Student: The target is an N-acetyltransferase from Akkermansia, possibly just one domain of it. Where does the nanobody sit on it?

Target sequence: MDSALLRNHDGAMIQQASREDFPAILKLQFLAFGEVAERLGLSTIPPLEQTLEQLQEEARNSVFLKYTENGRIVGSVRGCLDGRNACHVGKLIVDPSCRNRGLGRKLMQALEEHFRGQVAAYLLFTSADTPETLHLYRKLGYAELYRKEAGGMTTVFLEKKA

Starting nanobody: ELQLVESGGGLVQAGGSLTVSCAASGSTDGIYSMGWSRQAPGKERELVAEIRDDGSIYYADTVKGRFTISRDNAKNTLYLQMNSLKPEDTAMYYCAALVADPLFGDWSKYWGQGTQVTVSG

Predicted complex (target, then binder):
């Protein structure tokens, strides 16, 4: 190993995930949503129950992006097209130890670049109780479409026209 | 879990009319949109019409002016009124719902089993 080799930045930080990445993405999902379940006082929630086989099936119809740092996946986002040429953005997850480093923004921007020229709009949602996430989406140019109240929860739906 | 059950399919003469319906039951709280897709033998499934929770509506160009989608929220039932039917409208018609769960950051798509529409003549 040549330790004098200058490290450059063209190592991939954000790439489309492949089949080999899904076990690590699922572990990241469990880490992120484990905190959500704990805050809610729940022993489990559906993202903690997803199997690898179910994640692999989801991936057949969705684009998954990974953020890799020093060989470890620390963030992920996924999106799929609907019949209206809209991209439905799902599960933006970042390792809790890597918060406040702009990884969520970078993942969202990479997903939008992946679909450039292919979509009319991006659609997503989040809880009204996630002000940091709402702030991120607004800074990225997402606008609130409407809110929905159900089960004591408020869901905020947002759209960014391409 | 959300369940979708279609009904109202059948055989109809060209130029005729038919209404198909879809009853939604179970966990309906997170529904973002409901719609109709169709699949003819040997063809890919295509979106025909969709209504979003905010009331916005989409129609495929092939059915504009002939088909009307509507939803009865009190009954959790979706309708597709099909007028001026053509043989090329023959297909299995599937109800679908797109569900958003804010706790989980997840989109889930649910499908019914389908109802056959056959247009003869």
């Amino acid at each position: 190993m040549d330790s004098a080799l200058l490290r450059n930045h063209d190592g991939a930080m954000i790439q489309q995930a492949s089949r080999e990445d899904f076990p690590a993405i699922l572990k990241l999902q469990f880490l992120a949503f484990g905190e959500v379940a704990e805050r809610l006082g729940l022993s489990t929630i559906p993202p903690l129950e997803q199997t690898l086989e179910q994640l692999q099936e989801e991936a057949r119809n969705s684009v998954f992006l990974k953020y890799t740092e020093n060989g470890r996946i620390v963030g992920s986002v996924r999106g799929c097209l609907d019949g209206r040429n809209a991209c439905h953005v799902g599960k933006l997850i970042v390792d809790p130890s890597c918060r406040n480093r702009g990884l969520g923004r970078k993942l969202m921007q990479a997903l939008e670049e992946h679909f450039r020229g292919q979509v009319a709009a991006y659609l997503l949602f989040t809880s009204a109780d996630t002000p940091e996430t709402l702030h991120l989406y607004r800074k990225l140019g997402y606008a609130e479409l409407y809110r929905k109240e159900a089960g004591g929860m408020t869901t905020v739906f947002l759209e960014k026209k391409a | 879990e959300l369940q979708l059950v279609e009904s109202g399919g059948g055989l109809v003469q060209a130029g005729g009319s038919l209404t198909v319906s879809c009853a939604a039951s179970g966990s309906t709280d997170g529904i973002y949109s409901m719609g109709w897709s169709r699949q003819a033998p040997g063809k890919e499934r295509e979106l025909v019409a969709e209504i979003r929770d905010d009331g916005s509506i989409y129609y495929a160009d092939t059915v504009k002016g002939r088909f009307t989608i509507s939803r009865d929220n009190a009954k959790n039932t979706l309708y597709l009124q099909m007028n001026s039917l053509k043989p090329e409208d023959t297909a299995m018609y599937y109800c679908a719902a797109l569900v958003a769960d804010p706790l989980f950051g997840d989109w889930s798509k649910y499908w019914g089993q389908g109802t056959q529409v056959t247009v003869s003549g």

Tutor: It lies across several strands rich in aromatic and aliphatic side chains, and reaches neighboring loops and helices that carry charged residues. Every structure and outcome here is a computed prediction, with no experiment behind it.

Student: What happens with D101→N, in the binder's CDR3?

Tutor: D101 only grazes the target's F125. The variant scores above the start and becomes the working design. N101 makes the same marginal contact, so the contacts don't explain the gain. A neutral amide may be easier to place near a nonpolar surface than a charged carboxylate.

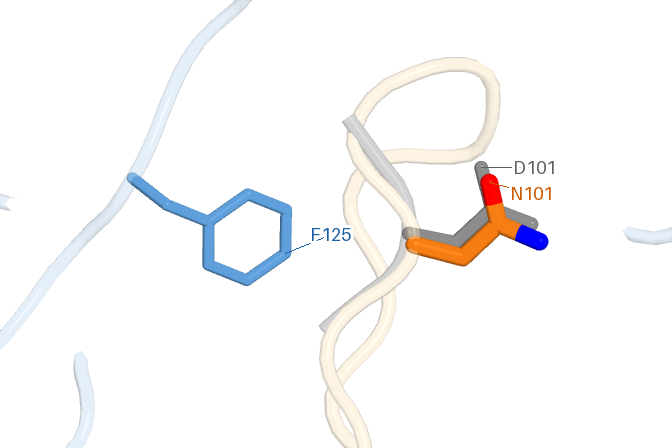
D101→N is shown beside the target's F125, with the old side chain gray, the new one orange and the target blue. These views use one predicted model apiece and draw its polar contacts as dashes; the discussion ignores those that don't recur across predictions.

Student: Keeping N101, what about Y32→F + L98→M + G105→E?

Tutor: In CDR1, Y32 rests against the target's L123, Y146 and F157. In CDR3, L98 touches target H88, and G105 forms a backbone-to-backbone hydrogen bond with target K91. The modelled interaction gets stronger, and all three substitutions are carried forward. F32 keeps its neighbors and adds H88, while M98 and E105 preserve the old contacts. The binder's E50 loses its packing against target R84. Removing the hydroxyl may suit the ring's largely nonpolar surroundings, but this variant can't apportion the credit.

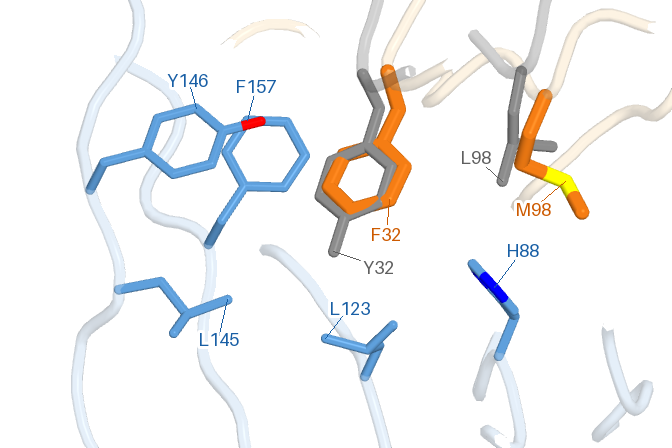
Y32→F and L98→M are shown with the target's H88, L123, L145, Y146 and F157.

Student: How does A100→V + N101→L + F104→L fare?

Tutor: A100 sits against the target's F125 and F157, N101 skims F125, and F104 covers the target's I45, P46 and P47. This variant scores far below the working design and is dropped. It has no reliable placement on the target, so there are no new contacts to read and no single substitution to blame.

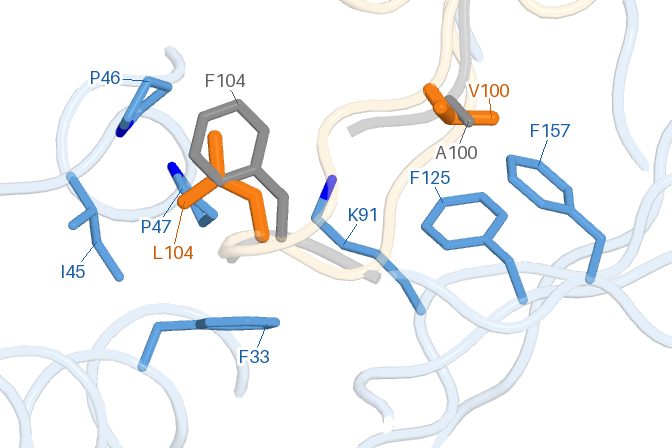
F104→L and A100→V are laid onto the earlier design's pose, near the target's I45, P46, P47, F125 and F157.

Student: And R52→T, in CDR2?

Tutor: R52 touches the target's L123 and lies near its R84, another positive charge. The substitution is predicted to be damaging, so arginine stays. T52 hardly reaches R84 and no longer meets L123. The long side chain's reach seems to be worth more than relief from charge repulsion.

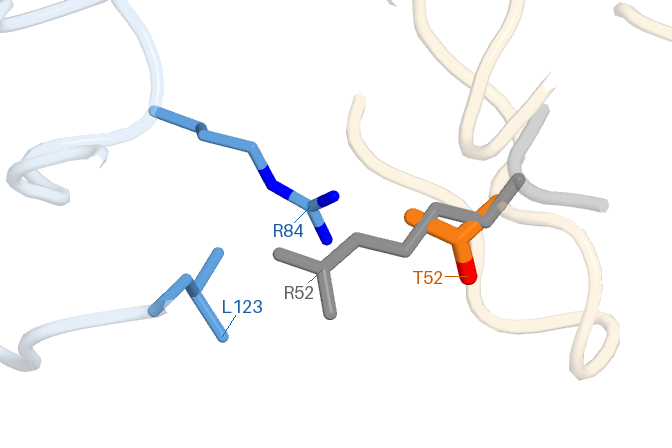
R52→T is shown with the target's R84 and L123.

Student: What comes of I31→Q + A100→W + D106→R?

Tutor: I31 hydrogen-bonds through its backbone to target K148, and A100 lies against F125 and F157. D106 forms a salt bridge with target K91, close to target E58. The combination is predicted to be severely damaging and is discarded, with no dependable model of the complex. Tryptophan could crowd the aromatic rings, and arginine could repel K91, but neither effect is isolated.

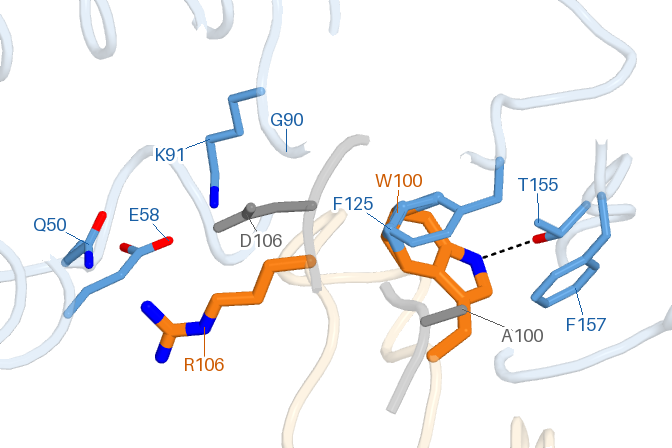
D106→R and A100→W are shown with target residues including E58, K91, F125 and F157.

Student: What does W107→E do?

Tutor: W107 contacts the target's H88, L123, L124, F125 and F157, and hydrogen-bonds to the backbone of its V89. The variant is predicted to bind more weakly and isn't kept. E107 retains only F125, and the binder's F32 loses H88 and L123. New hydrogen bonds form elsewhere, from binder Y58 to target G83 and from binder P102 to target S127. They apparently can't make up for replacing a broad ring with a charge on a hydrophobic patch.

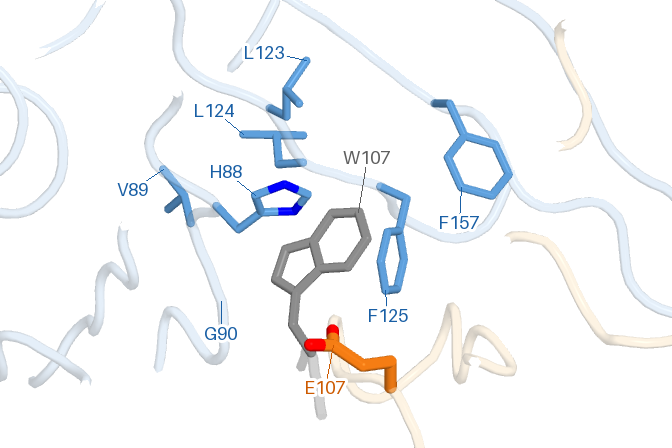
W107→E is shown with target residues including H88, V89, L123, F125 and F157.

Student: How about M98→L + N101→D + F104→L?

Tutor: The first two restore starting residues. On the target, M98 touches H88, N101 brushes F125, and F104 lies over I45, P46 and P47. The modelled interaction gets weaker, so the working design stands. Each replacement keeps the same partners, although the binder's F32 loses H88. Undoing the earlier gain at 101 plausibly contributes, but the three effects can't be separated here.

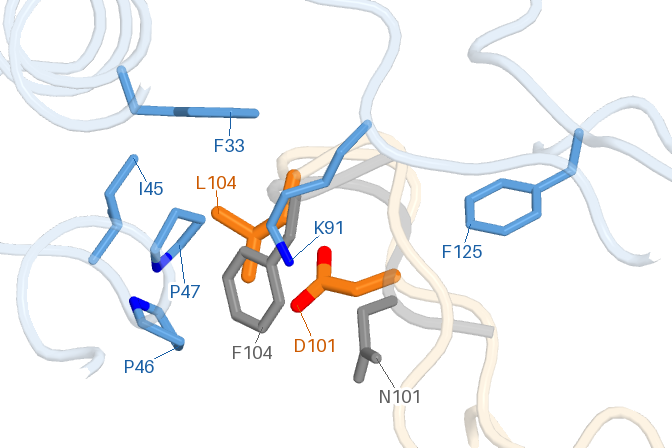
F104→L and N101→D are shown with target residues including I45, P46, P47 and F125.

Student: And D106→E?

Tutor: D106 both leans on the target's K91 and pairs with its charge, while lying near the acidic E58. The substitution is predicted to be tolerated, scoring about level, and D106 is retained. E106 keeps the salt bridge but loses both the packing against K91 and the closeness to E58. Those changes may offset each other, or the charge may simply matter more than the length.

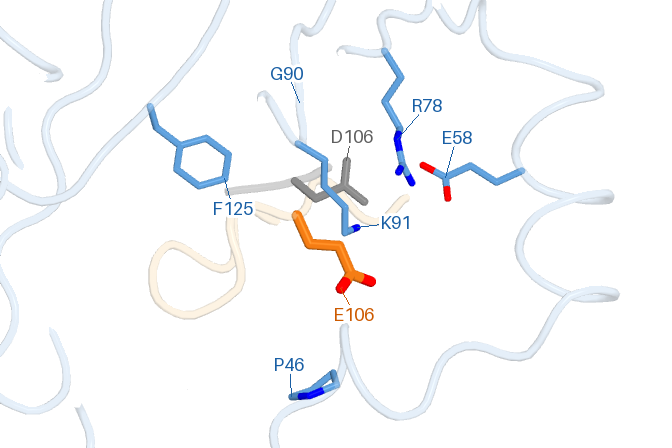
D106→E is shown with target residues including E58, R78 and K91.

Student: What about R52→L?

Tutor: Again, R52 lies against the target's L123 and near its R84. The variant scores far below the working design and is set aside. No trustworthy binding arrangement emerges, so the cause is uncertain, but a nonpolar side chain alone doesn't seem to replace what arginine offers.

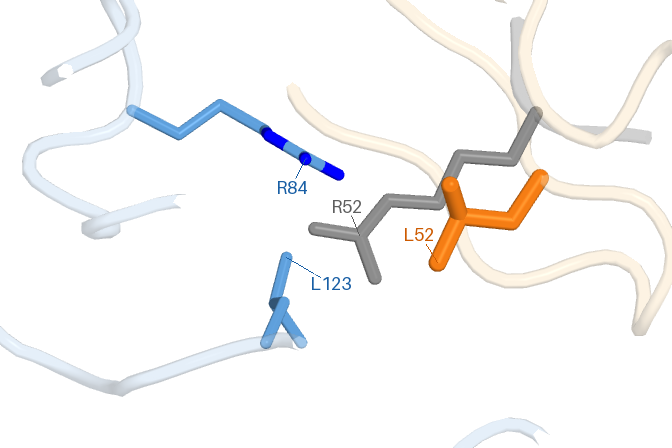
R52→L is shown with the target's R84 and L123.

Student: What does A100→V do by itself?

Tutor: The methyl group of A100 meets the target's F125 and F157. With valine the nanobody is predicted to bind more weakly, so alanine stays. V100 touches both rings, and the binder's P102, F104 and E105 gain contacts with the target's S127, F33 and Y137, respectively. However, W107 loses F157. The branched side chain may wedge the central surfaces apart, a cost that extra contacts elsewhere needn't repay.

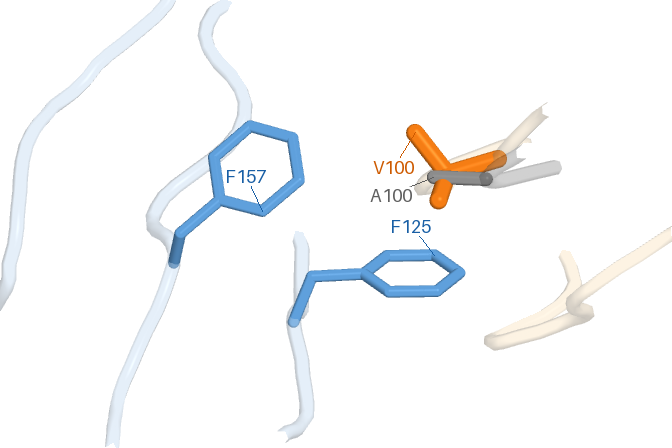
A100→V is shown with the target's F125 and F157.

Student: And F104→L by itself?

Tutor: F104 rests on the target's I45, P46 and P47. The variant scores below the working design and isn't adopted. L104 keeps those partners and also reaches target F33, so lost neighbors don't explain it. Aromatic rings often stack well on prolines, which leucine may not reproduce. This substitution may also have contributed to the outcomes of both combinations that contain it.

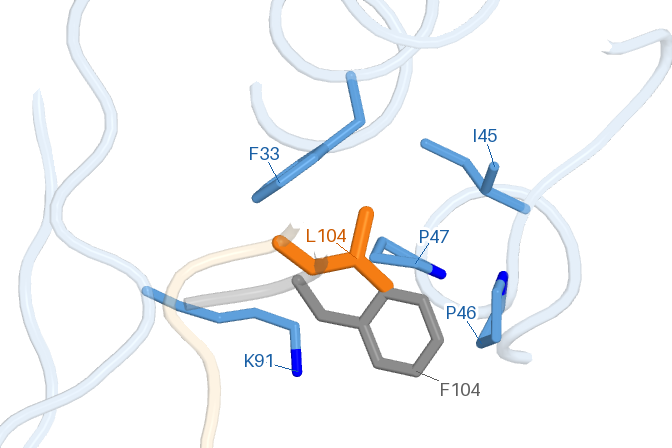
F104→L is shown with the target's F33, I45, P46, P47 and K91.

Student: What happens with G30→L, in CDR1?

Tutor: G30 has no side chain and makes only glancing contact with the target's K148. The substitution is predicted to be advantageous and joins the working design. L30 nestles against the target's K148 and A150, while the binder's I31 loses its backbone hydrogen bond to K148. Nonpolar contact with alanine and the hydrocarbon stem of lysine probably outweighs that loss.

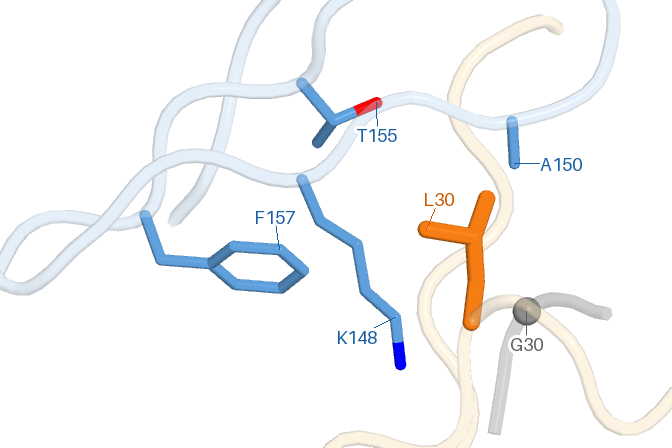
G30→L is shown with the target's K148, A150, T155 and F157.

Student: With L30 in place, how does F32→Y fare?

Tutor: This restores the starting residue where F32 contacts the target's H88, L123, Y146 and F157. The modelled interaction gets much weaker, and F32 stays. Y32 loses Y146, and the binder's R52 loses a salt bridge that it makes with target E159 in the working design. The hydroxyl may fit poorly and shift its neighbors. That supports a role for Y32→F in the earlier triple gain, though the background now differs.

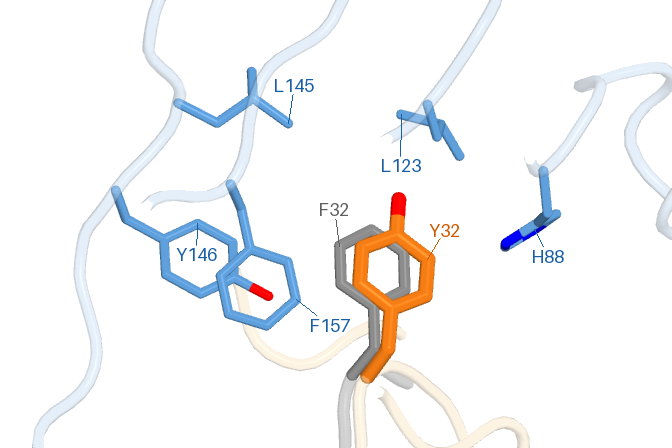
F32→Y is shown with the target's H88, L123, L145, Y146 and F157.

Student: What about N101→W?

Tutor: N101 is only just in contact with the target's F125. The variant scores about the same as the working design, which keeps N101. Despite its size, W101 still only grazes F125. Elsewhere, the binder's P102 and L103 gain the target's M153 and L40, respectively, and I31 regains its hydrogen bond. Meanwhile L30 loses its packing and R52 its salt bridge, so the changes may cancel out.

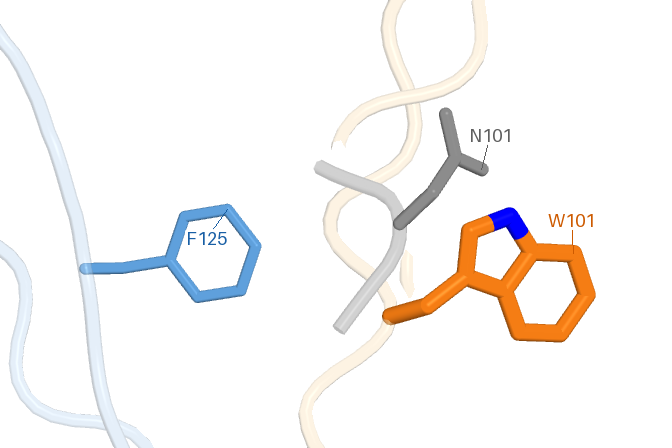
N101→W is shown beside the target's F125.

Student: And R52→N?

Tutor: In the working design, R52 pairs with the target's E159 while remaining near its R84. The substitution is predicted to be highly damaging and is rejected. The variant can't be placed with confidence. Asparagine lacks arginine's length and positive charge, as do threonine and leucine, which may be why all three lose ground. The contacts don't show why threonine loses least.

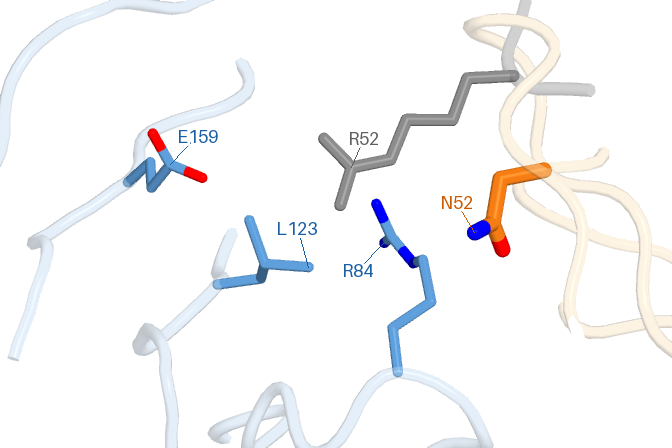
R52→N is shown with the target's R84, L123 and E159.

Student: Which design comes out best overall?

Tutor: The one carrying G30→L + Y32→F + L98→M + D101→N + G105→E. It scores far above the start, though its interface is predicted with only moderate confidence.

Final nanobody: ELQLVESGGGLVQAGGSLTVSCAASGSTDLIFSMGWSRQAPGKERELVAEIRDDGSIYYADTVKGRFTISRDNAKNTLYLQMNSLKPEDTAMYYCAAMVANPLFEDWSKYWGQGTQVTVSG

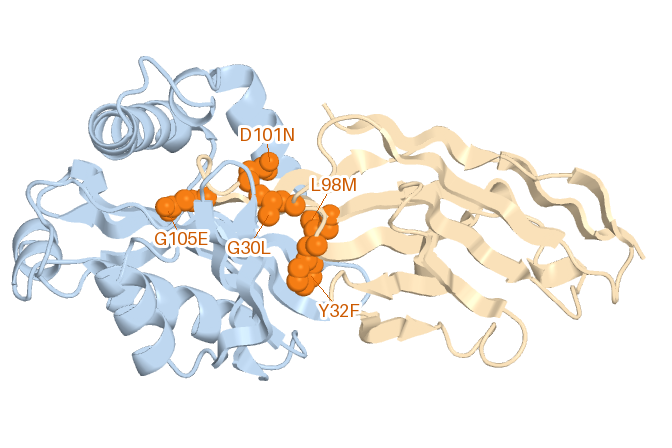
The whole final complex is shown with the target pale blue, the binder pale orange and the side chains that differ from the start as orange spheres.

Student: So what does this target want from a binder?

Tutor: The predictions favor a closely fitted nonpolar center over the target's H88, L123, F125 and F157. The binder supplies it with tryptophan at 107, phenylalanine at 32 and a small alanine at 100. Around that, they favor an aromatic ring at 104 against the target's P46 and P47, and leucine at 30 against its K148 and A150.

Among charged residues, they favor arginine at 52, within reach of target E159, and either acidic residue at 106, facing target K91. Binder position 101 appears to prefer a neutral side chain and accepts both asparagine and tryptophan. M98 and E105 are never varied alone, so their individual value is unknown. The salt bridges from binder E50 and D53 to target R84 and K148 are likewise unprobed.

The predictions argue against a hydroxyl on the ring at 32, extra bulk at 100, leucine at 104, glutamate at 107, and shorter, uncharged residues at 52.